# Substitutions at the interface of a minibinder and a TnsA domain protein

The target is a TnsA endonuclease N-terminal domain-containing protein from Nostocales.

Target sequence: MENDPEVLEYYYQLPPFKIQYKNAVGRNISHYHTPNFFVLRSTGAIWEEWKTVKALERLVLKYPGRYQKTETRHWHSLPEEAYAATYGLIYNICTNA

Starting minibinder sequence: SNKKKMKKFARNMLKILKKYKSKLSSKVKKSLISFIAHIIKQTYGASKKETEKIVKKFEKELN

Folding the sequences together gives this model.
């Protein structure tokens, strides 16, 4: 099992930030989001959101404009990813085993 | 208060970034300062003047 030697710091006290997007029926949605972790690396920073596979399967059904499954055990949240990208950062959804 | 929470957030972020100053590229520092400025303005409602003062402090201490 490999360690991640490039991680410099984990930080979990990020304040919420406002995400805006259009849902599947074209309605403008605005909500606050707080990622679980801010992971600092020498190459950049990553916002990580940890959710169970069960929770993600429900979220994809309930909010298909926000959560999508792309491969087995890989999920995306495009609004959060777009917000991170505007600041040169990455947003990842991570799951438990 | 929002101003107290804002200052605590900024102090914590600066502490972390200073700790790893020599390991962070200029590009990464700029990205993080931009993100922190956004949060200070959006979430904590800081004025443009307050935000610029904090950004200048980050730039001074990280470069």

All structures and effects on binding described here are predictions, not measurements, and may be mistaken.

## The binder's first and second helices

The first mutant combines K19H and S31K, and predicted binding is essentially unchanged from the starting design. In the binder's first helix, histidine gives up the salt bridge between K19 and target E9. In the second, lysine rests against target G88, which serine only grazes. Elsewhere, contacts form with target L40 and P16, and one with F17 disappears. These changes may offset one another, and the starting sequence remains the working design.

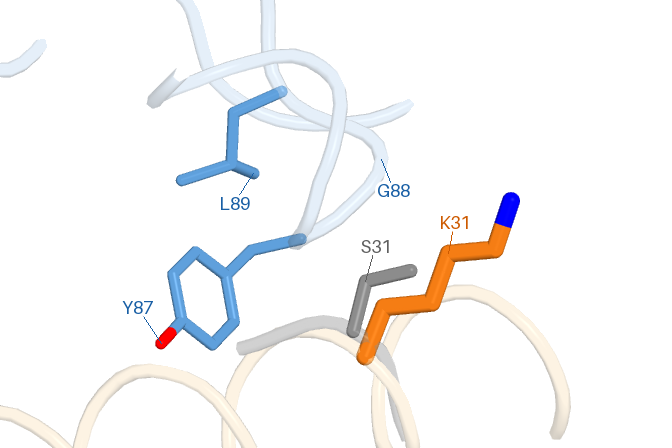
S31K is shown beside target Y87, G88 and L89, with the old side chain in gray, the new one in orange and target residues in blue. In every panel, a dashed line is a polar contact in that particular model; the discussion ignores those that don't recur across predictions.

With F35W, predicted binding is greatly improved. The original phenylalanine, in the second helix, lies against target W47, Y87 and L89. Tryptophan keeps these partners and also reaches target Y83, both packing against it and forming a hydrogen bond. Nearby, binder S31 and L32 settle against target L89. The indole probably suits this aromatic patch because it offers a broader surface and an NH donor that phenylalanine lacks. F35W enters the working design.

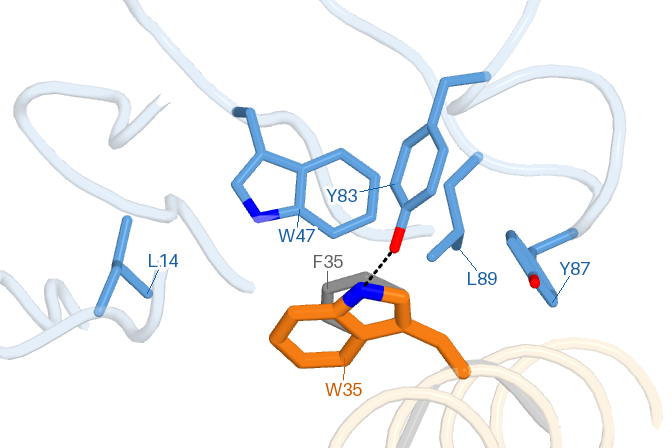
F35W is shown among target L14, W47, Y83, Y87 and L89.

K8R, in the first helix, is predicted to be tolerated, with no benefit. Neither lysine nor arginine holds a lasting contact with the target here, and the positive charge is conserved. Binder L32 gains target A45 while binder V28 loses target T43, to little net effect. Lysine stays.

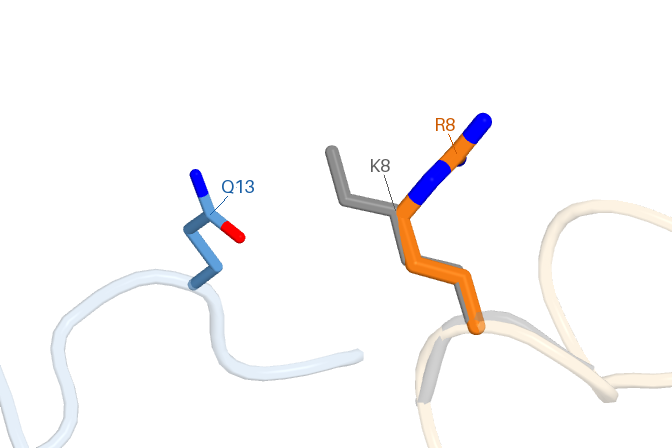
K8R is shown with target Q13.

The H38M mutant comes out about level in the prediction. Histidine, in the second helix, packs against target Y83 and Y87 and hydrogen-bonds to both, whereas methionine keeps only the packing on Y87. Those hydrogen bonds may be worth little overall, perhaps because water can satisfy the same groups. The working design retains H38.

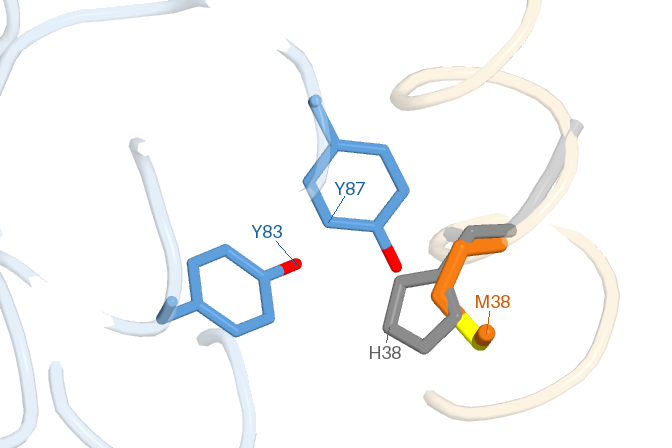
H38M is shown beside target Y83 and Y87.

Pairing K19F with L32V leaves predicted binding much as it was. Binder K19 now only brushes target E9, and phenylalanine finds no stable partner. In the second helix, leucine touches target F38 and L89, while the shorter valine touches only F38. A smaller hydrophobic side chain thus seems sufficient at position 32, but neither substitution is kept.

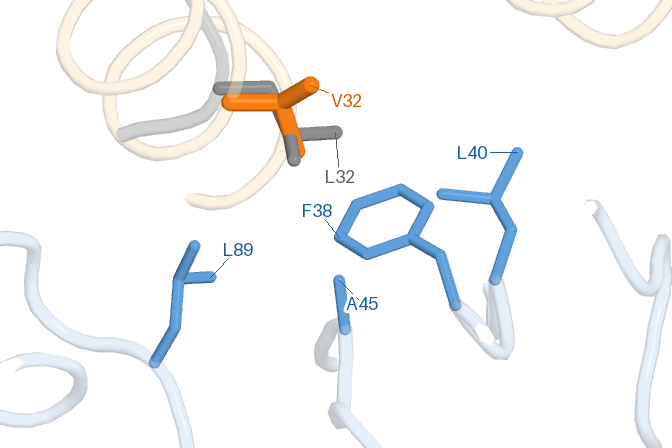
L32V is shown with target F38, L40, A45 and L89.

## The target strand around E9 and Y11, and the loop at S42

N12D and K27R together come out ahead in the prediction, and both join the working design. In the first helix, aspartate packs against target Y11 and hydrogen-bonds to it, just as asparagine does. Position 27, in the second helix, has no persistent target contact with either side chain. The new interaction is a hydrogen bond from binder K8 to target Q13. Aspartate might help orient that lysine, one helical turn away, but the gain cannot be assigned to either substitution alone.

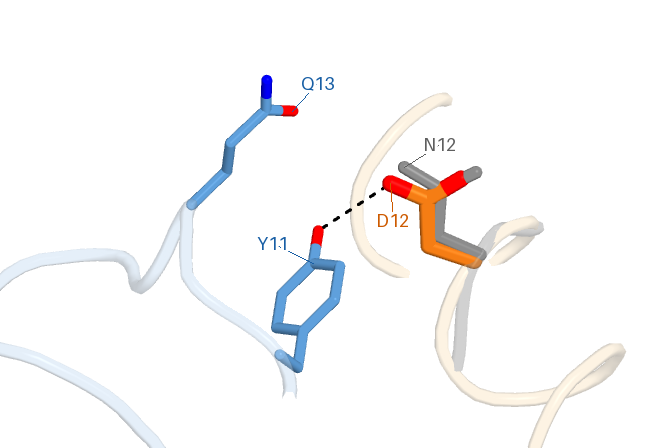
N12D is shown beside target Y11 and Q13.

The combination of Y20H and S25E is predicted to be advantageous. Histidine preserves the role of tyrosine in the first helix, lying against target L8 and E9 and hydrogen-bonding to E9 and the L8 backbone. In the binder loop that follows, S25 scarcely reaches target S42, whereas E25 forms a backbone-to-backbone hydrogen bond with it and leans on target T43. Binder L32 and W35 lose contact with target F38 and L89, respectively. A closer fit between the loops is a plausible explanation, although the substitutions are not tested separately. Both are carried forward.

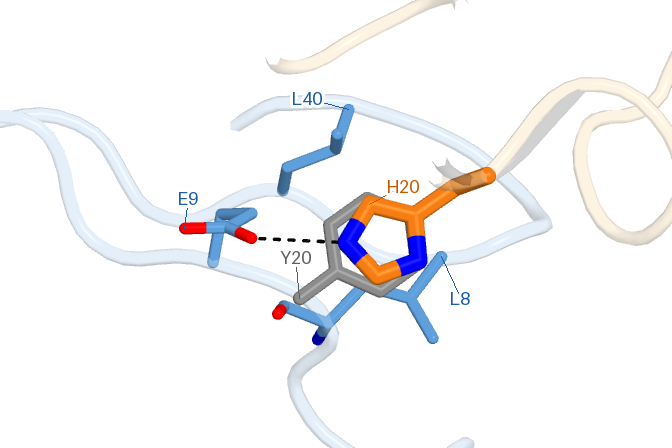
Y20H is shown with target L8, E9 and L40.

## The binder's periphery and the target loop from Q13 to P15

When K8R is combined with S22N, predicted binding is about the same. Arginine takes over lysine's hydrogen bond to target Q13, and position 22, late in the first helix, engages the target with neither residue. An added contact between binder L32 and target A45 brings no evident benefit, and the working design stands.

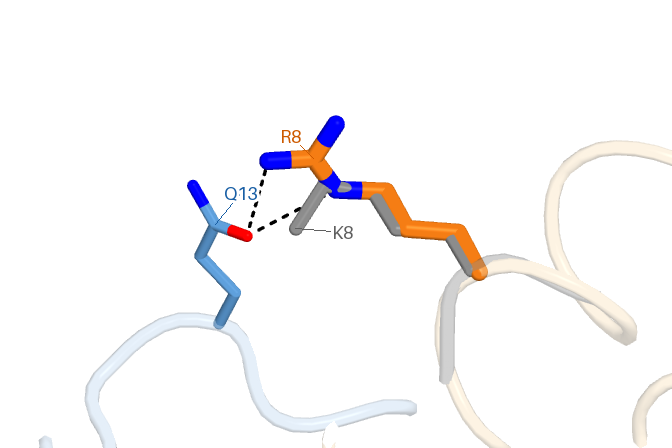
K8R, from the mutant that also carries S22N, is shown with target Q13.

S26K is predicted to be neutral. At the start of the second helix, neither serine nor lysine makes sustained contact with the target, so the added charge presumably meets solvent. Binder W35 picks up a contact with target P15, but the mutant is not adopted.

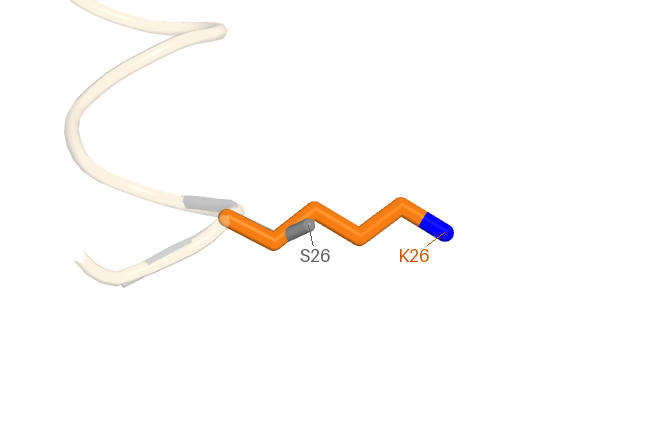
S26K is shown with no target residue near enough to be drawn.

K8R alone, made in the present working design, comes out roughly even in the prediction. Lysine's hydrogen bond to target Q13 gives way to a glancing contact, and binder W35 again meets target P15. The bond to Q13 therefore seems dispensable, which weakens it as an explanation for the earlier gain from N12D and K27R. K8 is retained.

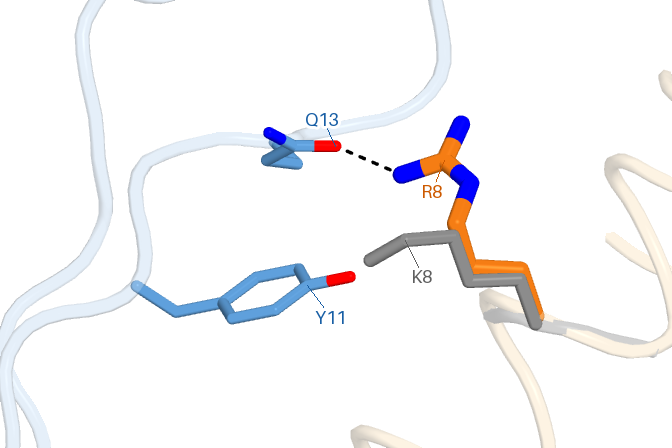
K8R is shown beside target Y11 and Q13.

The double mutant K8R and K49E is predicted to be tolerated, without advantage. Arginine has no regular contact with target Q13 this time, and binder W35 once more touches target P15. Position 49, in the third helix, has no target partner before or after, which may explain why reversing its charge matters little. Neither substitution is taken up.

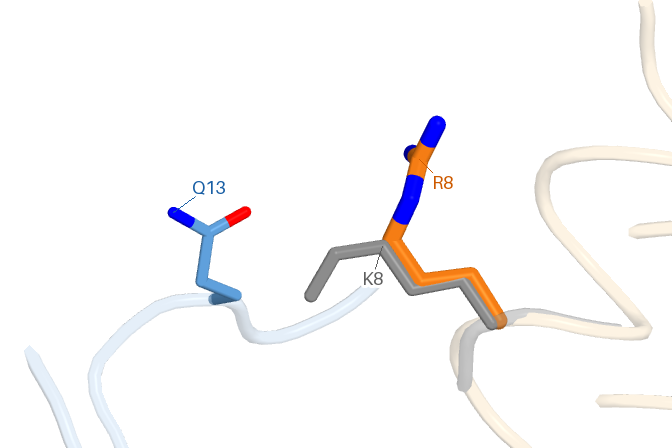
K8R, from the mutant that also carries K49E, is shown with target Q13.

With A10V, predicted binding is effectively unchanged. Although this position belongs to the first helix, neither alanine nor valine rests on the target, so the extra bulk adds no direct packing. The contact between binder W35 and target P15 recurs, again without apparent value. Alanine stays.

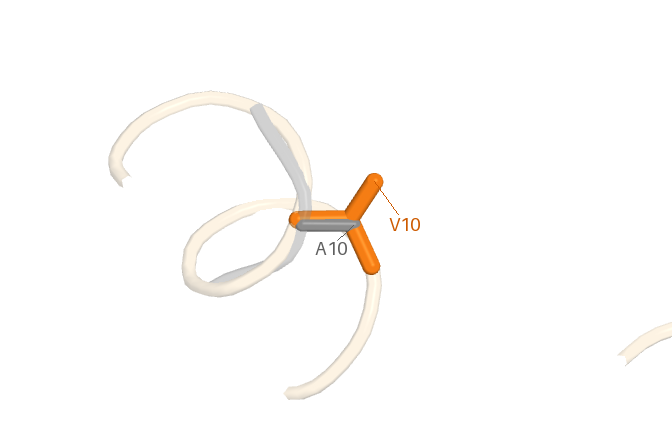
A10V is shown with no target residue within drawing distance.

F9Y with E25A comes out behind in the prediction and is discarded. In the first helix, phenylalanine spans target Y11 and P15, while tyrosine touches only P15. In the binder loop, alanine keeps the backbone hydrogen bond to target S42 but loses the packing on T43. Binder L32 and W35 regain target F38 and L89, which does not make up the difference. The added hydroxyl may fit poorly, the shortened loop side chain may cover too little surface, or both may contribute.

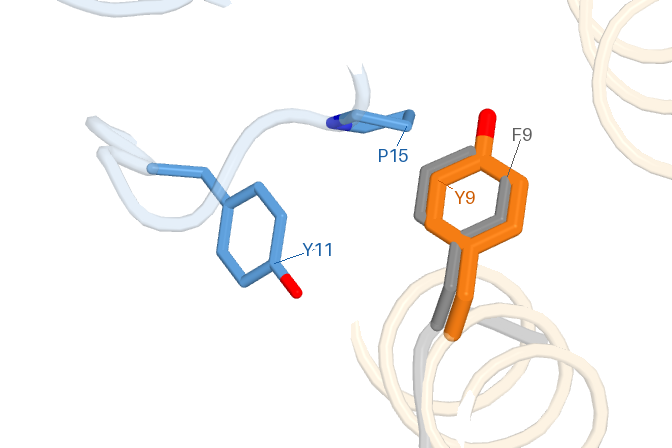
F9Y is shown with target Y11 and P15.

## The target surface around F38, L40 and L89

For the triple mutant S31A, L32V and L62V, predicted binding is improved, and all three substitutions are kept. Alanine gives up serine's hydrogen bond to the backbone of target Y87 but stays against L89. V32 contacts target F38 in place of L89, and binder L24 gains target L8. Position 62, in the third helix, makes no lasting target contact in either form. Small nonpolar side chains may seat the second helix better on this hydrophobic surface. However, L32V gives no gain when paired with K19F, so its present partners or the altered background may matter.

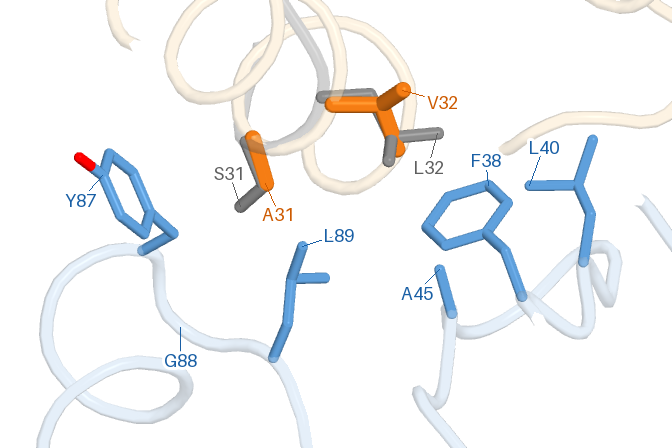
L32V and S31A are shown with target F38, L40, A45, Y87, G88 and L89.

K23L and L24F together leave predicted binding about unchanged. At the end of the first helix, leucine lies on target L8, as lysine does. In the adjoining loop, phenylalanine keeps the contacts of L24 with target L8 and L40 and extends to R41, while binder I16 also reaches target L40. More hydrophobic surface here apparently adds little, and the working design is left as it is.

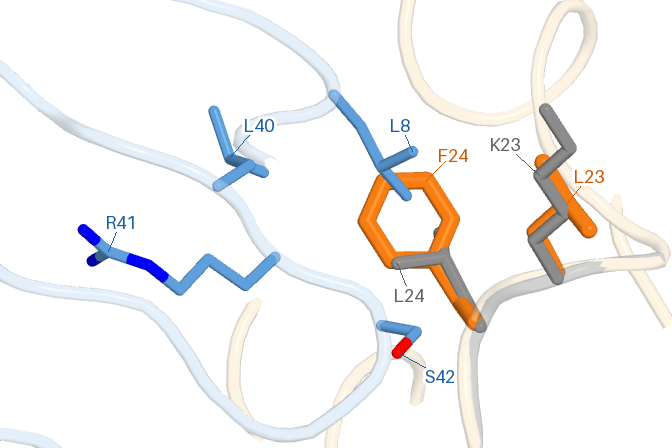
L24F and K23L are shown with target L8, L40, R41 and S42.

The mutant carrying H20Y, V28W and H38W is predicted to be severely damaging and is rejected. Tyrosine keeps histidine's contacts and adds target L40. W28, like valine, lies on target T43 and G44, and it adds packing on L89 and a hydrogen bond to the T43 backbone. However, binder E25 loses its hold on target S42 and T43, and binder L24 leaves target L8. W38 retains packing on target Y87 but loses the hydrogen bond to it and the contact with Y83. Bulk at position 28 may push the two loops apart, although the loss cannot be traced to any one substitution.

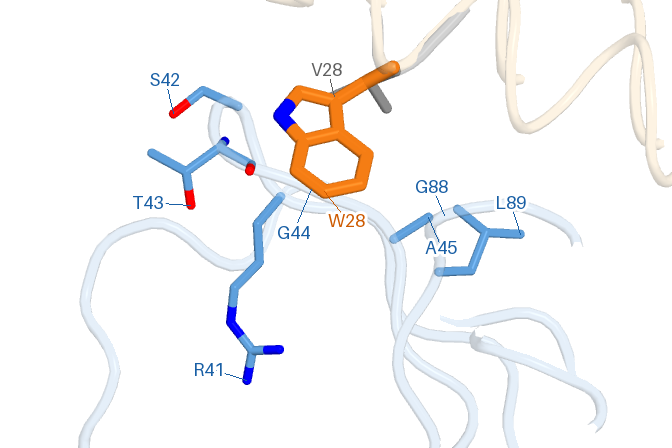
V28W is shown among target R41, S42, T43, G44, A45, G88 and L89.

## The interface as a whole

The best design carries N12D, Y20H, S25E, K27R, S31A, L32V, F35W and L62V. Its predicted binding is greatly improved over the start, and its interface is modelled with confidence.

Final minibinder sequence: SNKKKMKKFARDMLKILKKHKSKLESRVKKAVISWIAHIIKQTYGASKKETEKIVKKFEKEVN

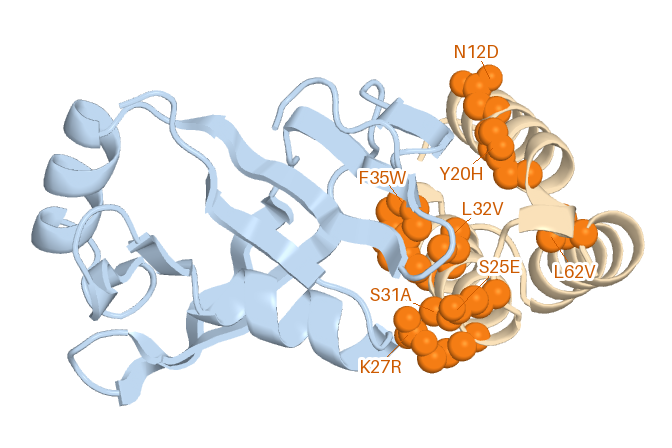
The final complex is shown with the target in pale blue, the binder in pale orange and the side chains that differ from the start as orange spheres.

The predictions most clearly favor tryptophan at binder position 35, the only substitution to give a gain by itself. In the final model it lies against target F38, W47, Y83 and Y87 and hydrogen-bonds to Y83. The favored second helix also places small nonpolar residues at 28, 31 and 32, over target T43, G44, L89 and F38, and accepts histidine or methionine at 38. Its R27 now hydrogen-bonds to the backbones of target T43 and G88, while binder I39, T43 and Y44, which are never varied, cover target P15 to F17.

In the first helix, the favored arrangement sets F9, D12, M13 and I16 around target Y11, with a hydrogen-bonding ring, H20, at target L8 and E9. Binder E25 then lies against the target loop at S42 and T43. These preferences are less certain, since they rest on combined substitutions or on contacts alone.

The predictions offer no reward for the substitutions tried at binder positions 8, 10, 19, 22, 23, 24, 26 and 49. They disfavor tyrosine at 9 paired with alanine at 25 and, most strongly, tryptophans at 28 and 38 combined with tyrosine at 20. Both combinations lose the packing of position 25 on target T43, so the predictions favor filling the aromatic patch from position 35 while keeping the two loops in close contact.